Designing a minibinder against a Bacteroidota inorganic diphosphatase

The binder covers the last helix and tail of this inorganic diphosphatase, along with a glycine-rich loop and nearby strands. All structures and outcomes here are computed, not measured.

Target: METITAIVETPKGSNAKYNYDEQHNGFKLKKLLPAGMVFPFDFGFIPSTRGGDGDPLDVIILSEIKSFPGCIMDCRLIGAITASQSAKGKTVRNDRLLAVPLASQLFETIRSINNLPKDIITQLESFFINYNKLEGKTFKPLKHIGAQQALKLIKTNIQ

Starting binder: SAELKEEKRVLDFMYDVLEDMRKLLQALRELHRRNPGDEDIKKLIKIVDEARFKFKQGYQKFEEMVDEAEKELKERRRRQ

Predicted structure:
């Protein structure tokens, strides 16, 4: 089964990054993006996972839906962009799962990362490369994997 | 190549080990739920969880190396 539950942290179009704050059980304003930069799609996480950086696995949620911090979505997993992040001489995995909400009508037929226009993938990679660069970090895309391989990736990171 | 095939087999073995560690953690967490005052079970969960996390990092690093080797082999074959 390729269905996953995701929780949105930072919604599409936001010029501000939000993170879940367990202490306050809410979504905390983490920082503002540089002028002219916004999140291209809803960005969130898969609960009960621990990725290479110690935080839950990140997911990019592709749809016509505008959401809000804390929105819970049942999604179809379509793949991932595997990646590493380097800072201060230390490199960790920092993968980006790709998913489509089950409620999406416009993206209903997208079953795989290979069905996405390549310009969208390039734009997503460019966004995270630039976003991390402005923080003194290097984001390096490694490869594109399909839904089955992305599910294996989730399984290896389940807490 | 025969080397690449063998490396992919090692990746499969490592993935199987990761799955075994996950199943062990699941069993330990169930045992902890039945015995919430048993600090030894809590300690075992922490040990296995950290071992799994470290092994996963090694697995993913080796996967990256195998992926790079496969990419290089395909490029050489295209140039021929």
């Amino acid at each position: 089964m390729e269905t996953i539950t995701a929780i949105v942290e930072t919604p599409k179009g936001s010029n501000a990054k939000y993170n879940y704050d367990e202490q306050h059980n809410g979504f905390k304003l983490k920082k503002l993006l540089p002028a002219g930069m916004v999140f291209p799609f809803d960005f969130g996480f898969i609960p009960s996972t621990r990725g290479g950086d110690g935080d839950p696995l990140d997911v990019i949620i592709l749809s016509e839906i505008k959401s809000f911090p804390g929105c819970i979505m049942d999604c179809r997993l379509i793949g991932a962009i595997t990646a590493s992040q380097s800072a201060k001489g230390k490199t960790v995995r920092n993968d980006r799962l790709l998913a489509v909400p089950l409620a999406s009508q416009l993206f209903e037929t997208i079953r795989s990362i290979n069905n996405l226009p390549k310009d969208i993938i390039t734009q997503l990679e460019s966004f995270f490369i630039n976003y991390n660069k402005l923080e003194g970090k290097t984001f390096k895309p490694l490869k594109h994997i399909g839904a089955q391989q992305a599910l294996k990736l989730i399984k290896t990171n389940i807490q | 190549s025969a080397e690449l095939k063998e490396e992919k087999r090692v990746l499969d073995f490592m993935y199987d080990v990761l799955e075994d560690m996950r199943k062990l953690l699941q069993a330990l967490r169930e045992l902890h739920r039945r015995n919430p005052g048993d600090e030894d079970i809590k300690k075992l969960i922490k040990i296995v969880d950290e071992a799994r996390f470290k092994f996963k990092q090694g697995y993913q690093k080796f996967e990256e190396m195998v992926d790079e080797a496969e990419k290089e082999l395909k490029e050489r074959r295209r140039r021929q």

The binder's first helix rests on target Lys152 and Thr156. Its second runs past the target's tail and Arg50 to Arg93, Leu142 and Lys143. Each trial alters the binder and is compared with the baseline, the best design so far.

Trial 1. True or false: tyrosine 15 to arginine, glutamate 50 to aspartate and arginine 52 to asparagine together change predicted binding very little. Result: False; it deteriorates sharply, with no reliable pose. In the baseline, Tyr15 rests on target Lys152 and Thr156, Glu50 pairs with target Arg50, and Arg52 hydrogen-bonds to the target backbone. The shorter replacements may fall short of these partners.

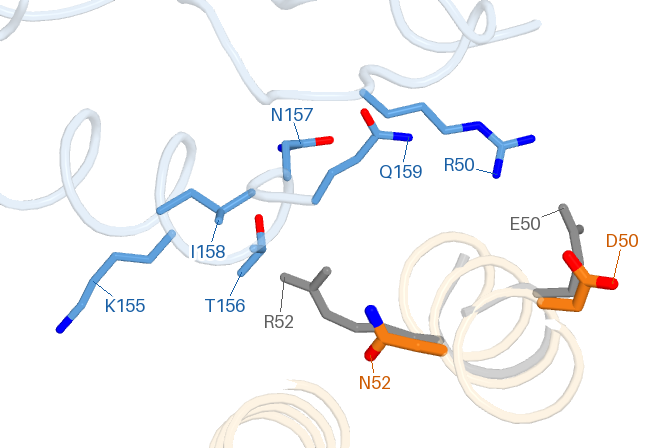
Arginine 52 to asparagine and glutamate 50 to aspartate (old gray, new orange), overlaid on the baseline pose near target Arg50 and Thr156 (blue). Dashes in these pictures mark polar contacts in a single prediction; a bond that most other predictions lack is treated as absent in the text.

Trial 2. Would glutamate 19 to methionine make predicted binding weaker or stronger? Result: Stronger, most likely. On the first helix, Glu19 only grazes target Lys155, whereas Met19 lies against it, probably suiting the lysine's hydrocarbon stem. Binder Arg22 and Tyr59 also gain packing, although Glu50 loses its salt bridge and Arg52 some backbone bonds. This becomes the baseline.

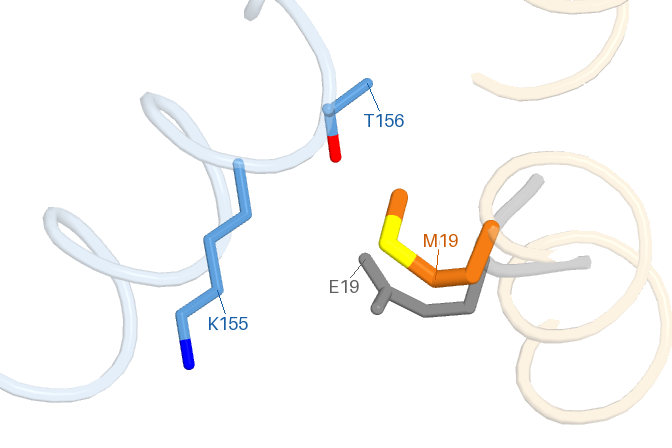
Glutamate 19 to methionine, beside target Lys155 and Thr156.

Trial 3. Would a variant with aspartate 49 to alanine, tyrosine 59 to tryptophan and glutamine 60 to asparagine bind less well? Result: Yes, much less well in the model. Ala49 gives up a salt bridge to target Arg50, but Trp59 still meets target Thr156, and Asn60 adds a hydrogen bond to target Arg93. These contacts hardly explain so large a drop.

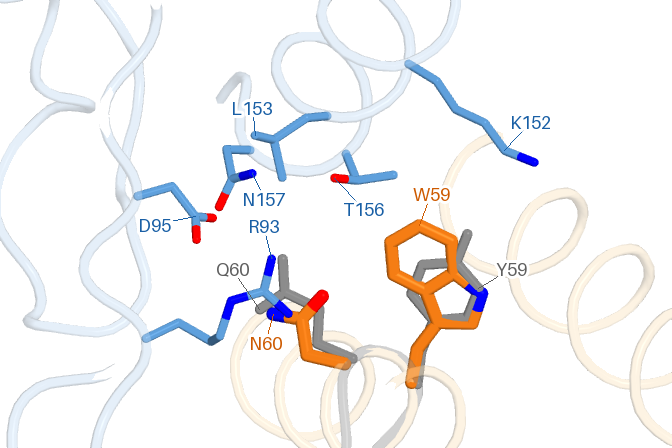
Glutamine 60 to asparagine and tyrosine 59 to tryptophan, near target Arg93 and Thr156.

Trial 4. True or false: leucine 44 to isoleucine changes predicted binding very little. Result: True. Neither side chain makes lasting contact with the target from this second-helix position. The baseline keeps Leu44.

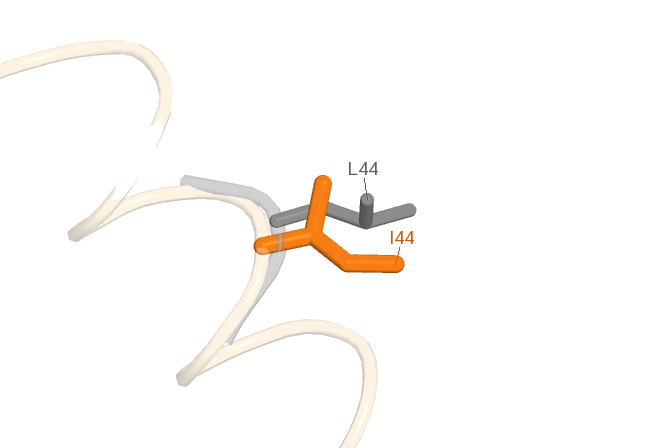
Leucine 44 to isoleucine, with no target residue nearby.

Trial 5. Would glutamate 64 to arginine make predicted binding weaker or stronger? Result: Much weaker, most likely. Glu64 forms a salt bridge with target Arg93 and leans on target Leu142. The variant has no dependable pose, plausibly because it sets one positive charge against another.

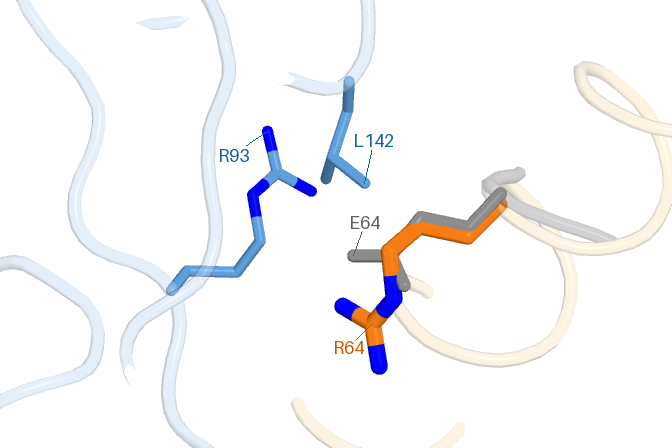
Glutamate 64 to arginine, overlaid on the baseline pose beside target Arg93 and Leu142.

Trial 6. Would a variant with methionine 19 to aspartate, lysine 56 to threonine and tyrosine 59 to aspartate bind less well? Result: Yes, far less well by prediction, and its placement is uncertain. The original residues cover target Lys155 and Thr156, with Lys56 also hydrogen-bonding to target Asn157 and the Arg50 backbone. Short polar replacements probably leave this surface uncovered.

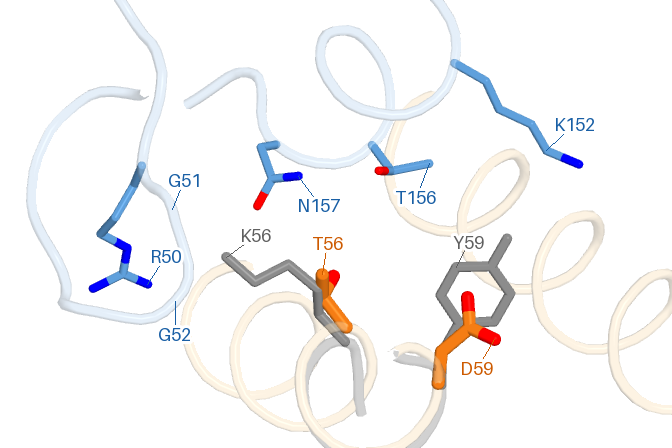
Lysine 56 to threonine and tyrosine 59 to aspartate, near target Arg50, Thr156 and Asn157.

Trial 7. True or false: leucine 18 to alanine, arginine 52 to valine and glutamate 64 to glutamine together change predicted binding very little. Result: False; it falls steeply, leaving no trustworthy pose. Leu18 only brushes target Thr156, but valine's side chain cannot copy Arg52's hydrogen bond to the target Ile158 backbone, and glutamine lacks the charge that pairs with target Arg93. Either loss could contribute.

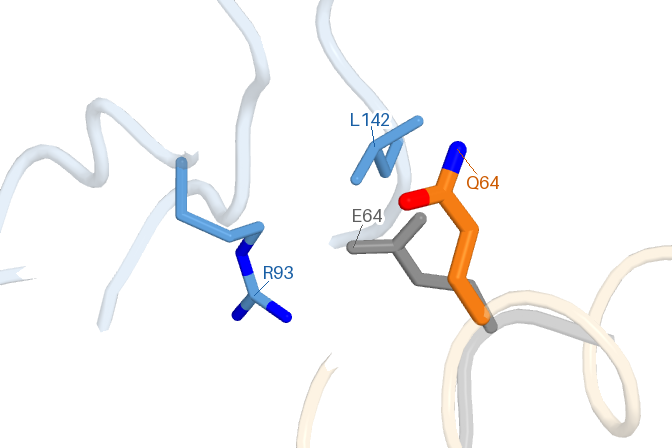
Glutamate 64 to glutamine, beside target Arg93 and Leu142.

Trial 8. Would arginine 22 to asparagine, arginine 52 to lysine and lysine 56 to methionine make predicted binding weaker or stronger? Result: Stronger, most likely. Asn22 trades packing on target Ile158 for a hydrogen bond to the target Lys155 backbone. Lys52 bonds to the backbone at target Thr156 as well as Ile158, while Met56 gives up hydrogen bonds and lies on target Thr156 and Asn157. Binder Tyr15 and Met19 gain contact with that threonine, and Glu50 regains its salt bridge. All three replacements enter the baseline.

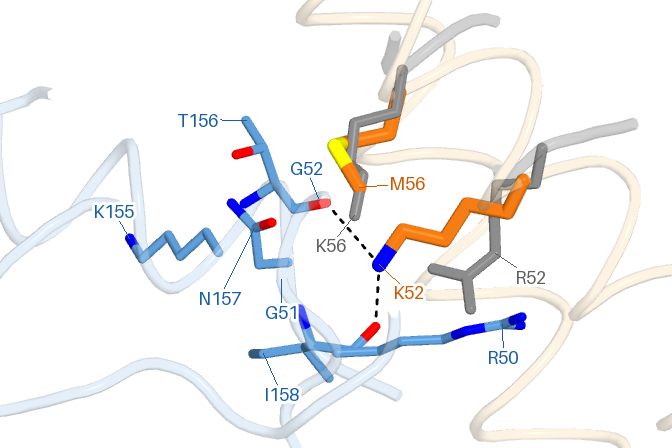
Lysine 56 to methionine and arginine 52 to lysine, near target Thr156, Asn157 and Ile158.

Trial 9. Would a variant with leucine 18 to histidine, glutamate 50 to tyrosine and phenylalanine 53 to leucine bind less well? Result: Yes, predicted binding is far poorer, with no convincing pose. In the baseline, Leu18 touches target Thr156, Glu50 pairs with target Arg50, and Phe53 lies across target Arg50, Gly52 and Gly54. Losing both the charge and the flat ring may loosen the hold on this loop.

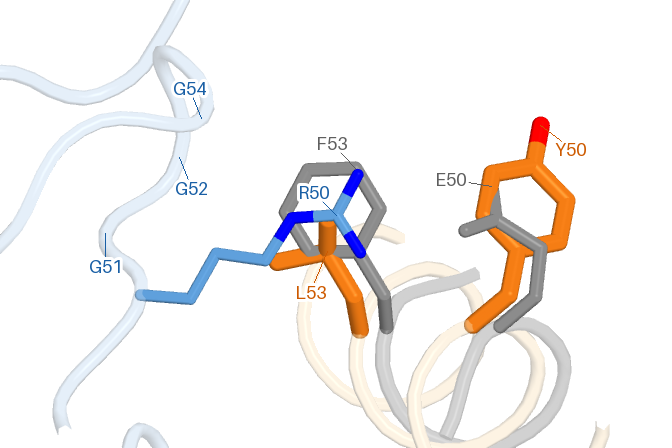
Phenylalanine 53 to leucine and glutamate 50 to tyrosine, overlaid on the baseline pose at target Arg50, Gly52 and Gly54.

Trial 10. True or false: methionine 19 to glutamine changes predicted binding very little. Result: False; it deteriorates. Gln19 merely skims target Lys155 and Thr156, where methionine packs, and binder Tyr15, Leu18 and Lys52 lose their contacts with that threonine. The two side chains are similar in length, so methionine's nonpolar character probably matters.

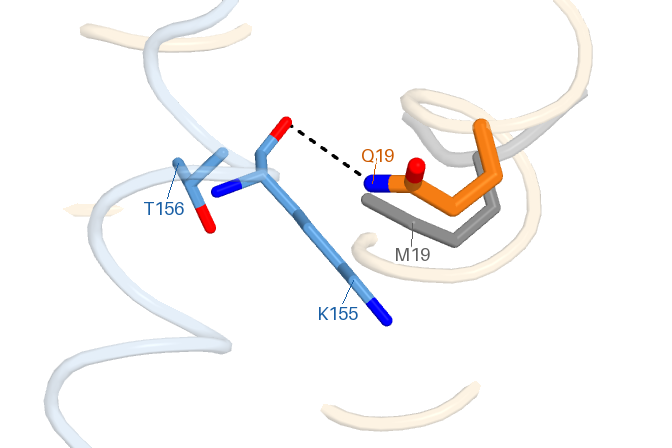
Methionine 19 to glutamine, beside target Lys155 and Thr156.

Trial 11. Would arginine 29 to isoleucine, lysine 52 to glutamate and phenylalanine 53 to tyrosine make predicted binding weaker or stronger? Result: Much weaker, most likely, and the binder shifts position. Glu52 pairs with target Lys143, Tyr53 leaves the glycine-rich loop for target Lys143, Ile145 and Gln149, and Ile29 meets target Asn114. Glutamate cannot donate Lys52's hydrogen bonds to backbone carbonyls, which may encourage the move.

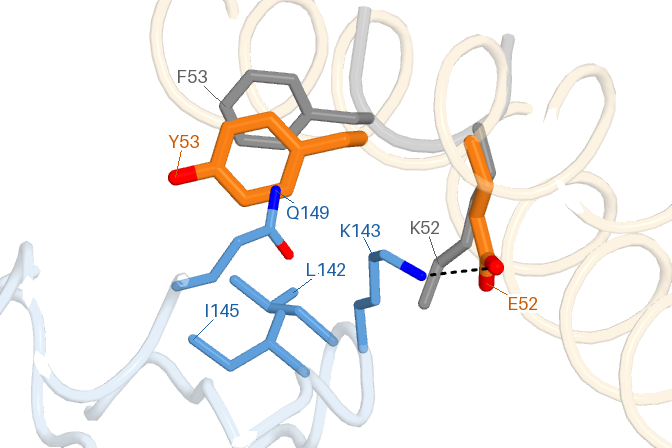
Phenylalanine 53 to tyrosine and lysine 52 to glutamate, with the baseline overlaid on the variant's pose near target Lys143, Ile145 and Gln149.

Trial 12. Would the lysine 52 to arginine variant bind less well? Result: Yes, less well in the model. Both side chains bond to the backbone of target Thr156 and Ile158. Binder Arg29 gains a backbone bond at target Gln159, but Met19 loses target Thr156. The bulkier arginine may disturb neighbouring packing, though the contacts leave this uncertain.

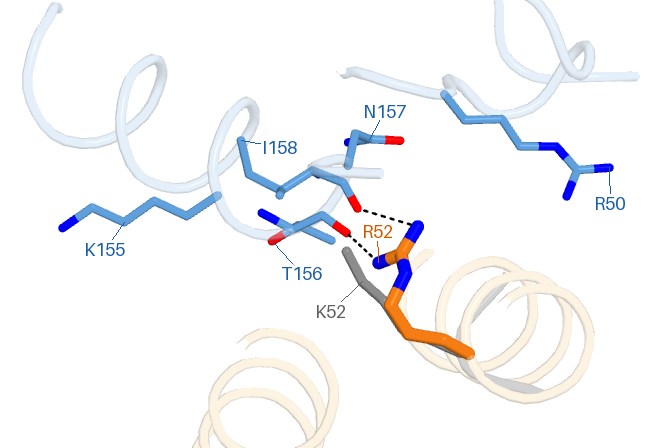
Lysine 52 to arginine, near target Thr156 and Ile158.

Trial 13. True or false: methionine 56 to alanine changes predicted binding very little. Result: True. Ala56 scarcely reaches target Thr156 and loses target Asn157. Some other packing lapses too, while binder Gln60 gains contact with the threonine, perhaps compensating. Methionine's bulk seems dispensable, but the baseline retains it.

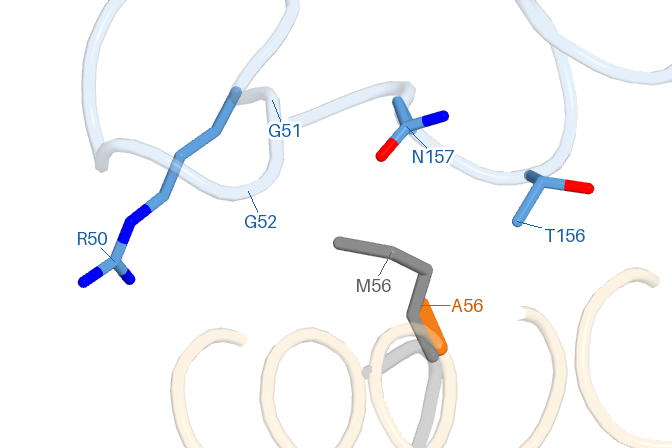
Methionine 56 to alanine, beside target Thr156 and Asn157.

Trial 14. Would tyrosine 15 to glutamine, leucine 18 to aspartate and phenylalanine 53 to tryptophan make predicted binding weaker or stronger? Result: Much weaker, most likely, with no credible pose. Polar residues replace the Tyr15 and Leu18 packing around target Thr156, and tryptophan may crowd the loop where Phe53 sits. Their separate effects are unknown.

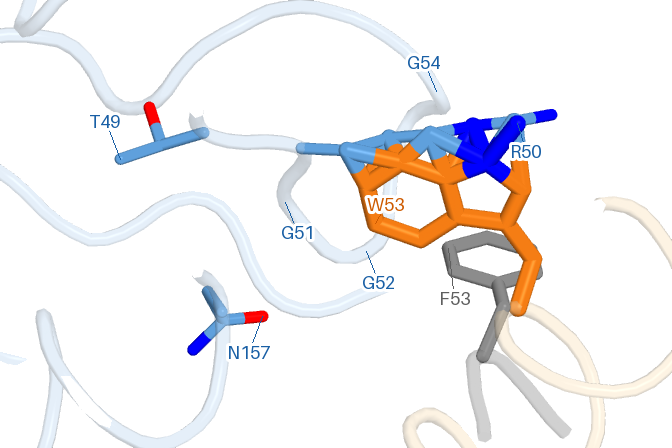
Phenylalanine 53 to tryptophan, near target Arg50, Gly52 and Gly54.

Trial 15. Would a variant with tyrosine 15 to histidine, methionine 19 to isoleucine and glutamine 57 to histidine bind less well? Result: Yes, much less well by prediction. His15 keeps tyrosine's contacts with target Lys152 and Thr156, but Ile19 hardly reaches target Lys155, and His57 loses glutamine's hydrogen bond to the target Gly52 backbone. Branched isoleucine may lack methionine's reach, though it is not tested alone.

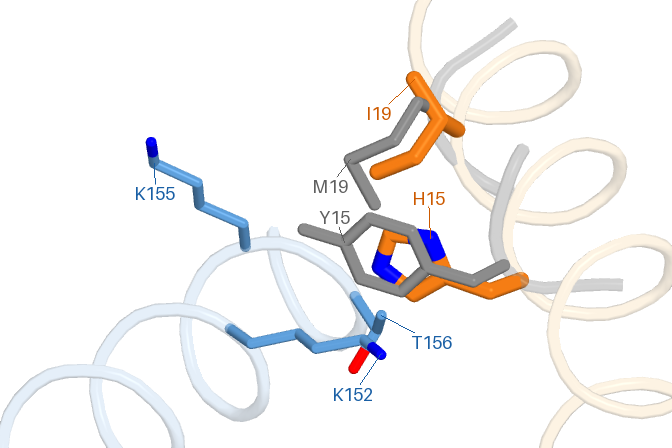
Tyrosine 15 to histidine and methionine 19 to isoleucine, near target Lys152, Lys155 and Thr156.

Trial 16. True or false: serine 1 to aspartate, aspartate 49 to lysine and glutamate 64 to methionine together change predicted binding very little. Result: False; it improves. Position 1 makes no steady target contact either way. Lys49 gives up a salt bridge to target Arg50 and a hydrogen bond to target Gln159, resting against that glutamine instead. Met64 exchanges its predecessor's salt bridge for packing on target Arg93 and keeps target Leu142. Nonpolar contact may repay the lost charge pairs, but no replacement can be credited alone. All three are kept.

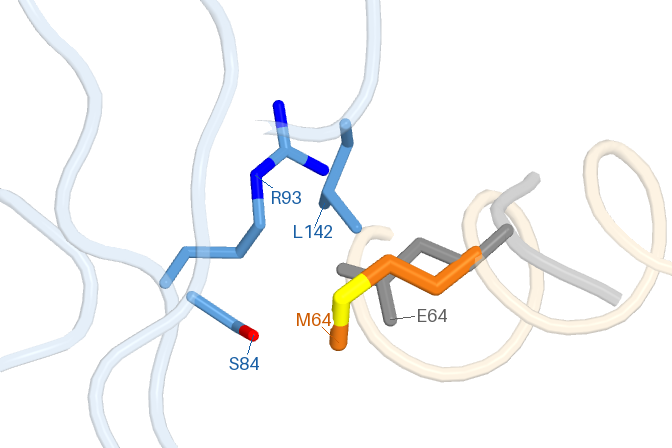
Glutamate 64 to methionine, near target Ser84, Arg93 and Leu142.

The best design combines trials 2, 8 and 16 and is predicted to bind far better than the start.

Final binder: DAELKEEKRVLDFMYDVLMDMNKLLQALRELHRRNPGDEDIKKLIKIVKEAKFKFMQGYQKFEMMVDEAEKELKERRRRQ

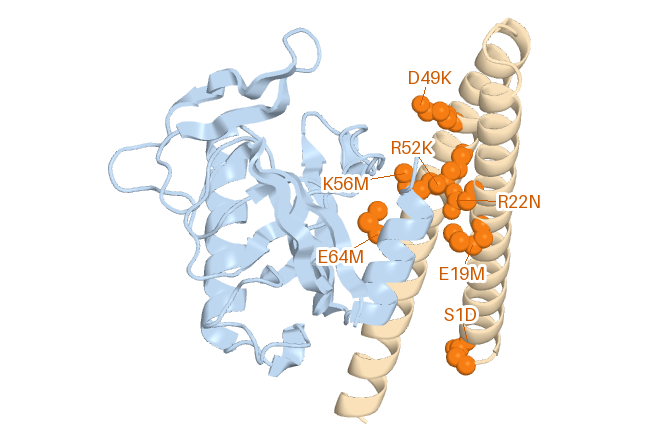
The final complex, with the target pale blue, the binder pale orange and changed side chains as orange spheres.

The predictions favor covering target Lys152, Lys155 and Thr156 with binder Tyr15, Leu18 and Met19, where a flexible nonpolar side chain at 19 has the clearest support. They favor hydrogen-bond donors facing the adjoining target backbone: Asn22, Arg29 and Lys52, with lysine preferred to arginine at 52. Binder Glu50, Phe53 and Gln57 hold the glycine-rich loop, although they are only ever replaced in groups. Further along, binder Met64 packs against target Arg93 and Leu142, while Glu63 and Asp67 pair with target Arg93 and Lys143. Binder positions 44 and 56 tolerate isoleucine and alanine, respectively. The predictions argue against arginine at 64, polar residues at 19 and, less directly, short or acidic side chains at 52.